# Antibody Fv edits against a MYND-type domain-containing protein

The target is a MYND-type domain-containing protein from Agaricomycetidae.

Target sequence: MGKITDAEEQLKKAVSVRMENGPAYDAAVSVENLGQVHEVKGDLEEARRVRLSHPADIMVCGNYDCPGETFDRSQLLACSGCQSAFYCGRACQVKDWRARHKTFCKKRT

Starting Fv, numbered sequentially along each chain: VH: EVKLEESGGGLVQPGGSMKLSCAASGFSLNKIQVDWVRQSPEKGLEWVAEIEKKSFDFATNYAESVKGRFTISRDDSRSVVYLQMNNLKPEDTGIYYCTGVDFKYWGQGTTLTVSS VL: DIVLTQSPASLAVSLGQRATISCRASESVTLGDLIFLNWFQQKAGQPPKFLIYAGSNLNSGVPARFSGSGSGTDFSLIIHPVEEDDTAVYFCQQATLDSITFGGGTKLEIK

Backbone model:
């Protein structure tokens, strides 16, 4: 509980700084990490909002092992269950599902 | 606006060759997997081939019916994907579509006719 | 390869009524809660249009009168109420990591 709150606050700071001054990739990674913190907290709607919050549609794939690229929203697929995590293709969706996301995913109403 | 456009189809005799192109606009192809799907009245929609993005080493896969005869390739600097088709058979006749982002986007198709 | 069997091959439905199209897979097209079964609409002279992904999720811009359901091997596309614009052939598709196959299609006509 406290460790998650500390991680969230540090990621919010990182997002703010990197959006202003950093490379677009580093900012997008910080946004994705913040989205994952909200998943861990069970707040999938906030995870979705945060992941979609980057101006100019700069995102990264939700699979941790995906090579470091940026994408716009039109190049990504939403998780079919929760629609709150985003992937560059089926292979990455399945890898992240098996490794992490299945624990947090809940069908969106 | 994301658009895919196929070209290069036409009439060819059995045993001949043809090269199809798929050009993208409105987004970069270098970050997505691209697939070719064909359609004929007799067999309906058939997946033909796929090519992964650079970060997945441009890995390719083919339908068994075209393995050894078709080669999918890409030139990311030109935002184009190619399908080289050799030793064409009448059963290869159909409309060929390129598609991307897990079949979310489709081109209008280009028609290949393999006939004597 | 996973064989997808659609039924019926064709159907005619009156305006405002319900159309139900079935797709049966020869083996499961799910991984846990992930579903790899999609639906496409194809009107004459046009490419396939992505309609429903992962069994039940409407693609952007698809009217709410379309719905999808199912899991494992048995899936349905439901159109209710049917409108004249729905005249098309409907295809199911599975896109597991092992293979990609399409159903034979179901022709829907409005009488």
């Amino acid at each position: 509980m406290g460790k998650i709150t500390d991680a969230e606050e540090q990621l919010k700071k990182a997002v703010s700084v990197r959006m202003e001054n950093g490379p677009a990739y580093d900012a997008a990674v910080s946004v994705e990490n913040l989205g994952q913190v909200h998943e861990v907290k069970g707040d999938l709607e906030e995870a979705r909002r945060v992941r979609l919050s980057h101006p100019a549609d700069i995102m990264v794939c939700g699979n941790y092992d995906c090579p470091g690229e940026t994408f716009d929203r039109s190049q990504l697929l939403a998780c079919s269950g929760c629609q709150s995590a985003f992937y560059c293709g089926r292979a990455c969706q399945v890898k992240d599902w098996r490794a992490r996301h299945k624990t947090f995913c809940k069908k969106r109403t | 606006e994301v658009k895919l456009e196929e070209s290069g189809g036409g009439l060819v005799q059995p045993g001949g060759s043809m090269k199809l192109s798929c050009a993208a606009s409105g987004f970069s192809l270098n970050k997505i997997q691209v697939d070719w799907v064909r359609q004929s009245p007799e067999k309906g929609l058939e997946w033909v081939a796929e090519i992964e993005k650079k970060s997945f080493d441009f890995a390719t896969n083919y339908a068994e019916s075209v393995k050894g005869r078709f080669t999918i390739s890409r030139d990311d600097s030109r935002s184009v994907v190619y399908l080289q088709m050799n030793n064409l058979k009448p059963e290869d006749t159909g409309i060929y579509y390129c598609t991307g982002v897990d079949f979310k986007y489709w081109g209008q198709g280009t028609t290949l006719t393999v006939s004597s | 390869d996973i064989v997808l069997t659609q039924s019926p091959a064709s159907l005619a439905v009156s305006l405002g009524q319900r159309a139900t199209i079935s797709c049966r897979a020869s083996e499961s097209v799910t991984l846990g809660d992930l579903i790899f079964l999609n639906w496409f609409q194809q009107k004459a002279g046009q490419p396939p249009k992505f309609l429903i992904y992962a069994g039940s999720n409407l693609n952007s811009g698809v009217p709410a009168r379309f719905s999808g359901s199912g899991s494992g091997t048995d899936f349905s596309l439901i159109i209710h109420p049917v409108e004249e614009d729905d005249t098309a052939v409907y295809f199911c598709q599975q896109a597991t990591l092992d293979s990609i196959t399409f159903g034979g299609g179901t022709k829907l006509e409005i009488k």

All structures and changes in binding are computational predictions, with no measurement to confirm them.

## Heavy-chain D102E

Heavy-chain D102E is predicted to be neutral, so the starting Fv remains the current lead. In CDR-H3, the aspartate rests against target L77 and forms a salt bridge with target R90. The longer glutamate keeps both interactions and also reaches target G89 and the R90 backbone, without evident benefit.

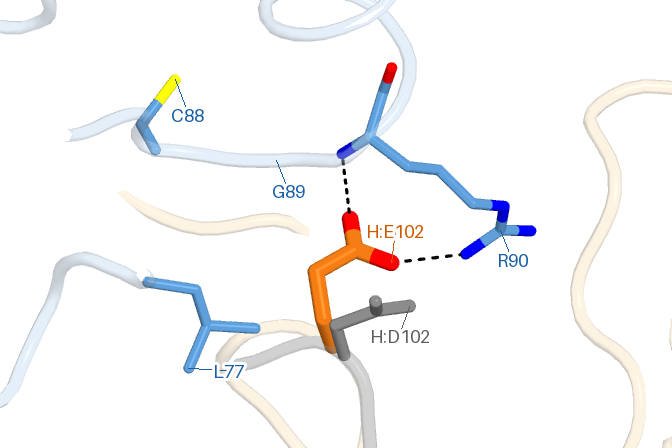
Heavy-chain D102E is shown with the old side chain in gray, the new one in orange, and target L77, C88, G89 and R90 in blue. Only one of the repeated predictions is pictured each time, with dashes for its possible hydrogen bonds; the description keeps to bonds found in a majority of the models.

## Heavy-chain F27Y with light-chain F36K, T96D and I100M

Predicted binding is weaker with heavy-chain F27Y and light-chain F36K, T96D and I100M. Of the original residues, only light-chain F36 makes substantial contact, against target V94. Lysine may suit that nonpolar surface poorly, but the design cannot be placed reliably on the target, and no edit is isolated.

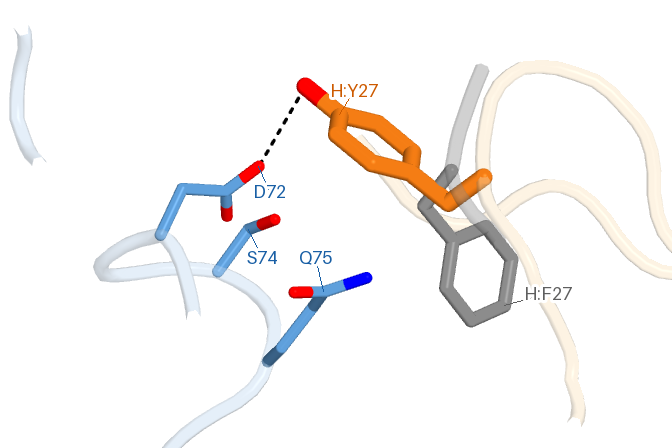
Heavy-chain F27Y is shown with target D72, S74 and Q75.

## Heavy-chain S28A

Heavy-chain S28A is predicted to be tolerated, and the current lead stands. The CDR-H1 serine only grazes target Q75, while alanine hydrogen-bonds to it through the main chain. The serine hydroxyl therefore appears dispensable.

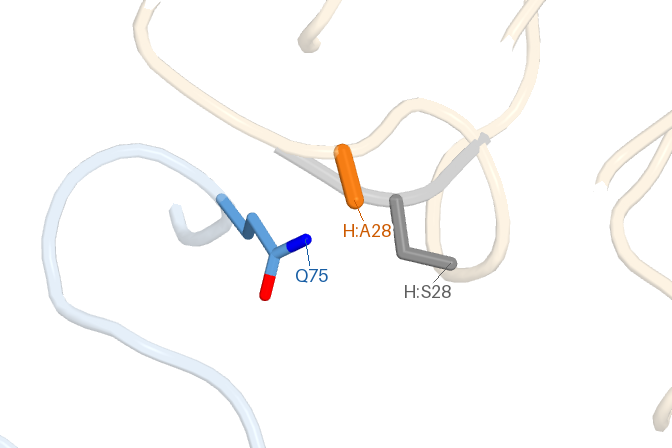
Heavy-chain S28A appears beside target Q75.

## Heavy-chain S28D

Heavy-chain S28D is predicted to be deleterious. The serine lies at the edge of the interface near target Q75, and the aspartate design yields no dependable binding geometry. Since alanine is accepted, added charge or bulk is a likelier cause than loss of the hydroxyl.

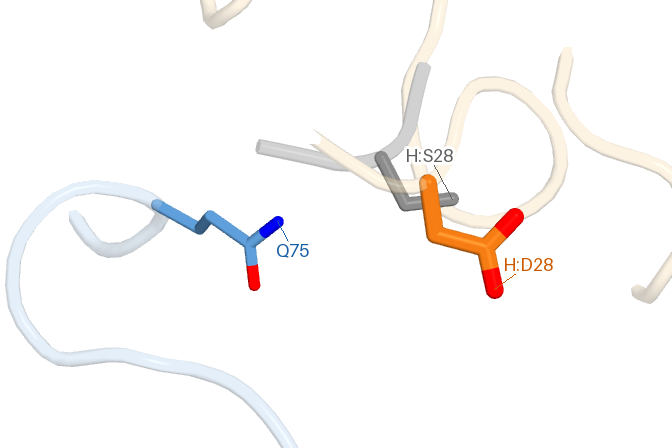
Heavy-chain S28D is drawn with target Q75.

## Heavy-chain Y105F with light-chain I100L

The design carrying heavy-chain Y105F and light-chain I100L is less likely to bind, by the model. The CDR-H3 tyrosine hydrogen-bonds to the backbone of target S74, whereas the CDR-L3 isoleucine only brushes target R90. Phenylalanine lacks the hydroxyl for that bond, a plausible cause, although the paired edit and an uncertain complex leave this unresolved.

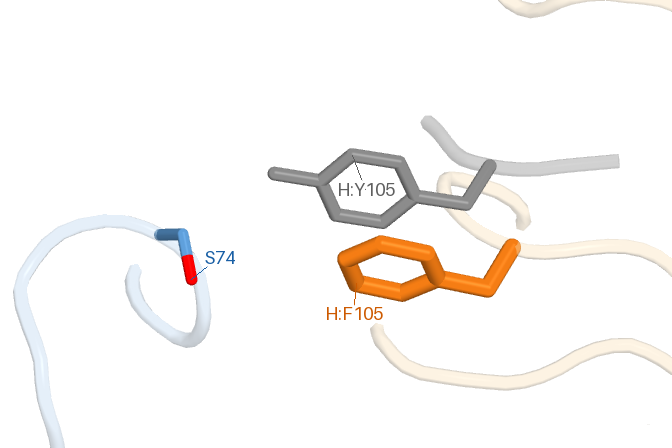
Heavy-chain Y105F is shown with target S74.

## Heavy-chain K53R with light-chain D33Q

With heavy-chain K53R and light-chain D33Q, the modelled interface improves, and this design becomes the current lead. In CDR-H2, lysine hardly reaches the target, but arginine forms a salt bridge with target E69 and lies against F71 and C88. In CDR-L1, glutamine retains the aspartate's contact with target W97 and adds packing and a backbone hydrogen bond at target C105.

Nearby, light-chain I35 gains a hydrogen bond to target S80 as light-chain N57 loses one. Both edits add contacts, so neither can be credited alone.

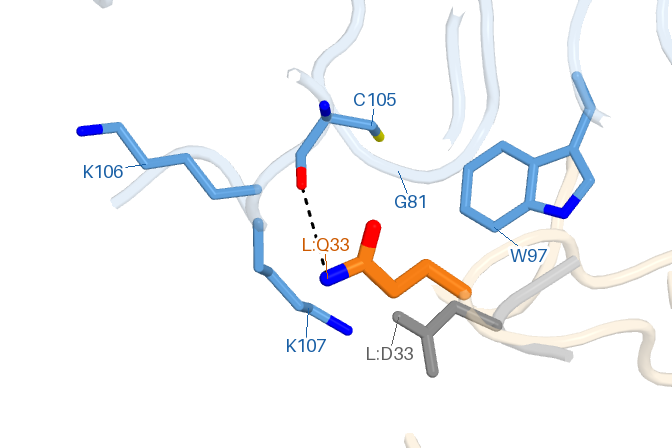
Light-chain D33Q appears with target G81, W97, C105, K106 and K107.

## Heavy-chain K31R

Heavy-chain K31R is predicted to be advantageous and is carried forward. The CDR-H1 lysine hydrogen-bonds to the side chain and backbone of target T70 and contacts F71 and Q75. Arginine gives up the side-chain bond and packing at T70, keeps the rest, and adds a salt bridge to target E69. Its broad guanidinium group probably helps by engaging this acid alongside heavy-chain R53.

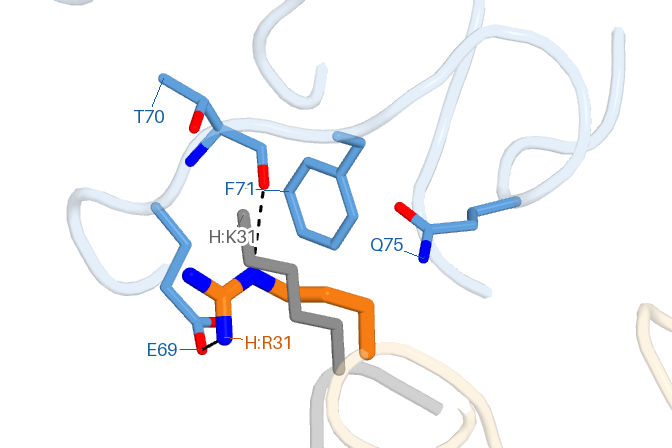
Heavy-chain K31R is shown with target E69, T70, F71 and Q75.

## Heavy-chain F56I and D102Q with light-chain G32M and Q33M

Combining heavy-chain F56I and D102Q with light-chain G32M and Q33M is predicted to be severely damaging. No trustworthy complex emerges, so any explanation rests on the old contacts. The heavy chain loses the aromatic ring against target P67 and the charge paired with target R90. The light chain loses the amide bonded to target C105 and a flexible glycine near target W97. Any of these could contribute.

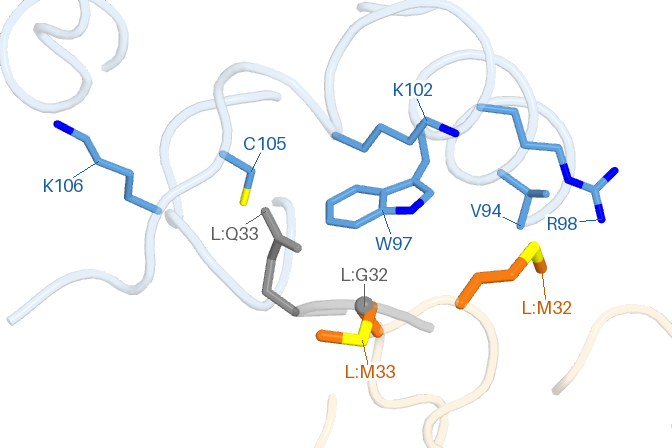
Light-chain Q33M and G32M are drawn with target V94, W97, R98, K102, C105 and K106.

## Light-chain N57Y

Predicted binding is stronger with light-chain N57Y, which joins the current lead. The CDR-L2 asparagine contacts only target Q83. Tyrosine preserves that contact, lies against target R108 and hydrogen-bonds to the backbones of target G81 and R108. A long ring with a polar tip seems well suited to spanning this site. In CDR-L1, light-chain L31 also gains contact with target V94, and light-chain Q33 gains hydrogen bonds to target W97 and K102.

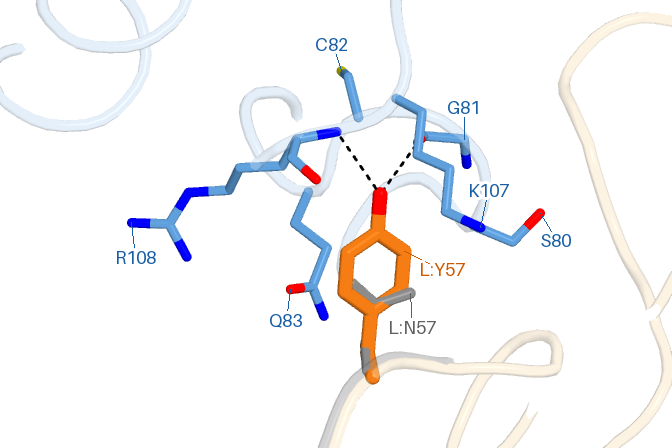
Light-chain N57Y appears with target S80, G81, C82, Q83, K107 and R108.

## Heavy-chain D102G with light-chain L31D, A95V and I100M

The modelled interface deteriorates sharply with heavy-chain D102G and light-chain L31D, A95V and I100M. Three edits loosen the hold on target R90: glycine removes the salt bridge, valine loses the alanine's main-chain hydrogen bond, and methionine loses the isoleucine's packing. Light-chain D31 trades nonpolar contact with target V94 and W97 for a main-chain bond to W97 and a salt bridge to target R98. These gains apparently fail to offset the losses.

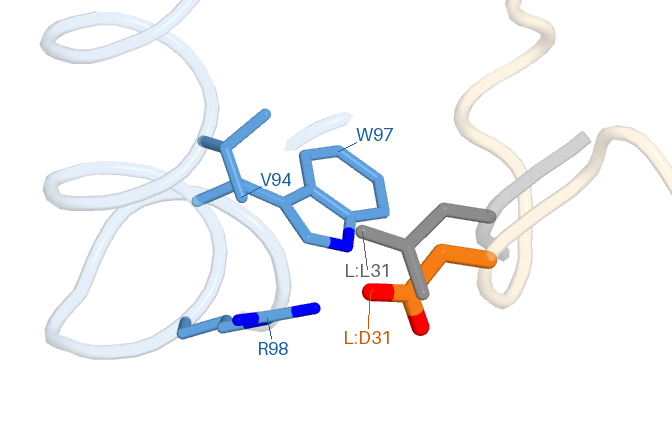
Light-chain L31D is shown with target V94, W97 and R98.

## Heavy-chain F58Y and F103S with light-chain Y53E and L97P

Together, heavy-chain F58Y and F103S and light-chain Y53E and L97P are predicted to be beneficial, and all four enter the current lead. At light-chain framework position 53, tyrosine contacts target A78 and S80, whereas glutamate forms a salt bridge with target R90. In CDR-L3, proline covers target R90, A91 and V94, as leucine does. Neither heavy-chain position touches the target consistently, before or after.

Elsewhere, the heavy chain gains contacts at target S74 and L77, while light-chain A95 releases target R90. The new salt bridge is an attractive explanation, but indirect effects on loop shape could also matter.

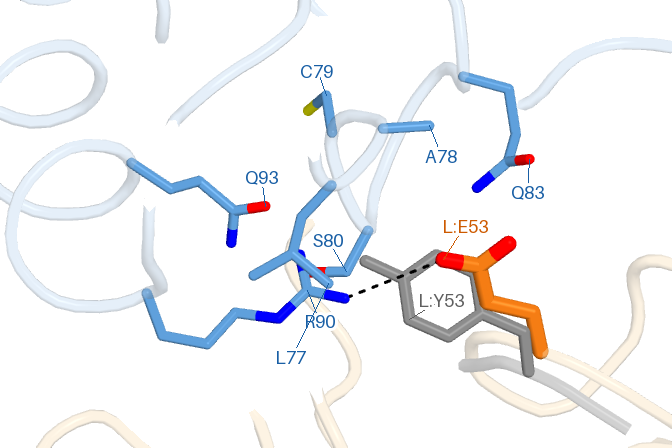
Light-chain Y53E is drawn with target residues including A78, S80, Q83 and R90.

## Light-chain Q33W and Y57W

Light-chain Q33W and Y57W make the design less likely to bind, by the model. Light-chain W33 spreads onto target K106 and K107 but loses the glutamine's hydrogen bonds to target W97, K102 and C105. Light-chain W57 still meets target Q83 and R108 but lacks the tyrosine's bonds to the target backbone. Extra aromatic surface seems a poor substitute for these polar interactions.

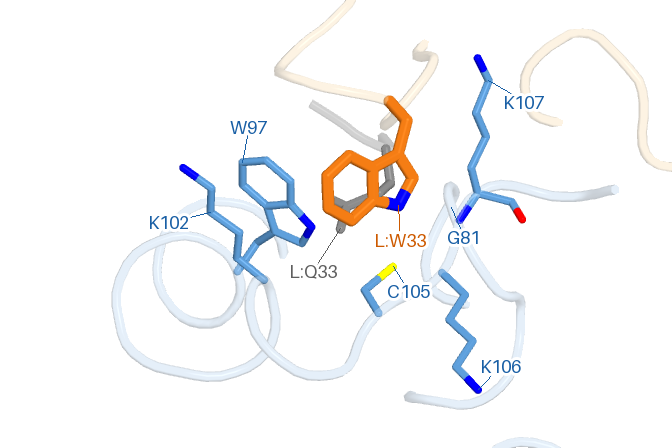
Light-chain Q33W appears with target G81, W97, K102, C105, K106 and K107.

## Heavy-chain R31K and D102E with light-chain Q33L and Y57N

Predicted binding is weaker with heavy-chain R31K and D102E and light-chain Q33L and Y57N. The two reversions remove a salt bridge to target E69 and the backbone bonds at target G81 and R108. Leucine retains packing on target W97 and C105 but cannot hydrogen-bond as glutamine does. Heavy-chain E102, tolerated earlier, here lacks its salt bridge to target R90. The individual costs cannot be separated.

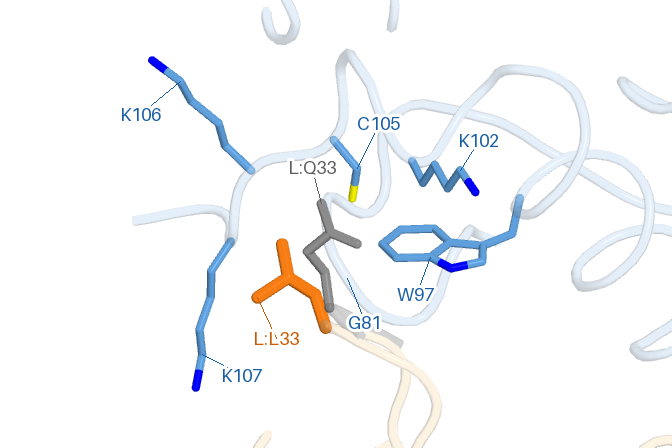
Light-chain Q33L is shown with target G81, W97, K102, C105, K106 and K107.

## Light-chain L31I and S56I

Light-chain L31I and S56I are predicted to be tolerated, but are not carried forward. Light-chain I31 keeps the leucine's contact with target V94 and W97, though not R98. Light-chain I56 replaces a hydrogen bond to target K107 with packing. These changes may be minor, or they may cancel.

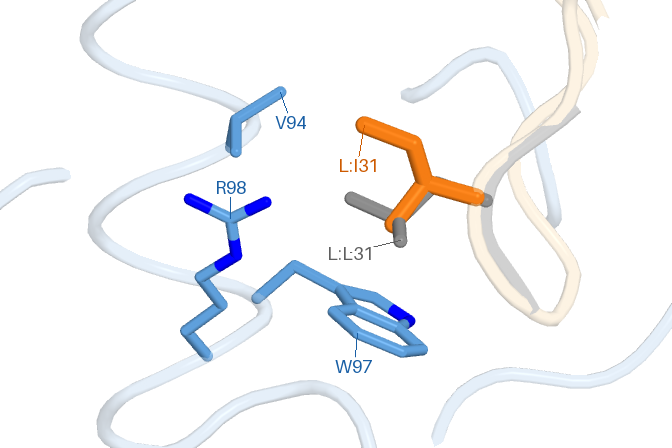
Light-chain L31I is drawn with target V94, W97 and R98.

## Light-chain S56D

Light-chain S56D is predicted to be neutral, leaving the current lead unchanged. The serine's hydrogen bond to target K107 becomes a salt bridge. The cost of stripping water from the charges may offset their attraction.

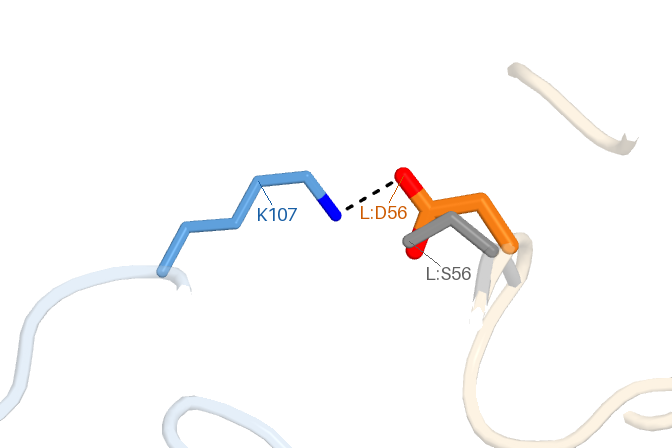
Light-chain S56D appears beside target K107.

## The final design and what the predictions favor

The best design carries heavy-chain K31R, K53R, F58Y and F103S with light-chain D33Q, Y53E, N57Y and L97P. Its predicted binding is far stronger than that of the starting Fv, and its interface is modelled with confidence.

Final sequence: VH: EVKLEESGGGLVQPGGSMKLSCAASGFSLNRIQVDWVRQSPEKGLEWVAEIERKSFDYATNYAESVKGRFTISRDDSRSVVYLQMNNLKPEDTGIYYCTGVDSKYWGQGTTLTVSS VL: DIVLTQSPASLAVSLGQRATISCRASESVTLGQLIFLNWFQQKAGQPPKFLIEAGSYLNSGVPARFSGSGSGTDFSLIIHPVEEDDTAVYFCQQATPDSITFGGGTKLEIK

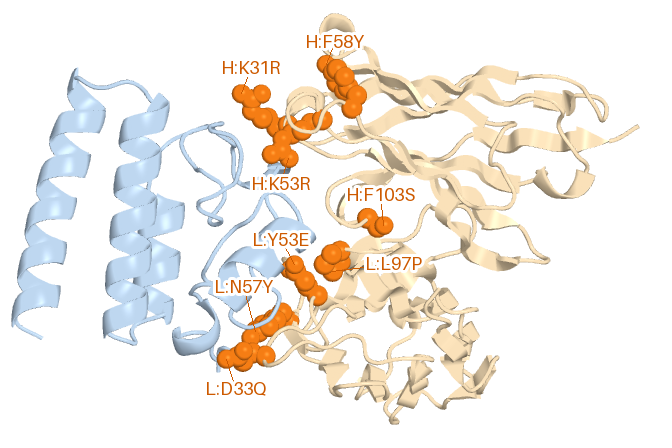
The final complex shows the target in pale blue, the binder in pale orange and side chains that differ from the start as orange spheres.

The predictions favor complementary charge at two sites: arginines at heavy-chain 31 and 53 around target E69, and acids at heavy-chain 102 and light-chain 53 around target R90. They also favor side chains that hydrogen-bond to the target backbone, namely light-chain Q33 and Y57 and heavy-chain Y105. Nonpolar residues at light-chain 31, 34, 36 and 97 cover the target helix bearing V94 and W97. Among the retained edits, only heavy-chain K31R and light-chain N57Y show a predicted benefit in isolation.

The predictions disfavor aspartate at heavy-chain 28. On the less direct evidence of combined edits, they also disfavor removing the acid at heavy-chain 102, placing charges at light-chain 31 or 36, and exchanging light-chain Q33 for a hydrophobic residue. An added salt bridge is not enough in itself, since light-chain 56 fares about equally with serine or aspartate.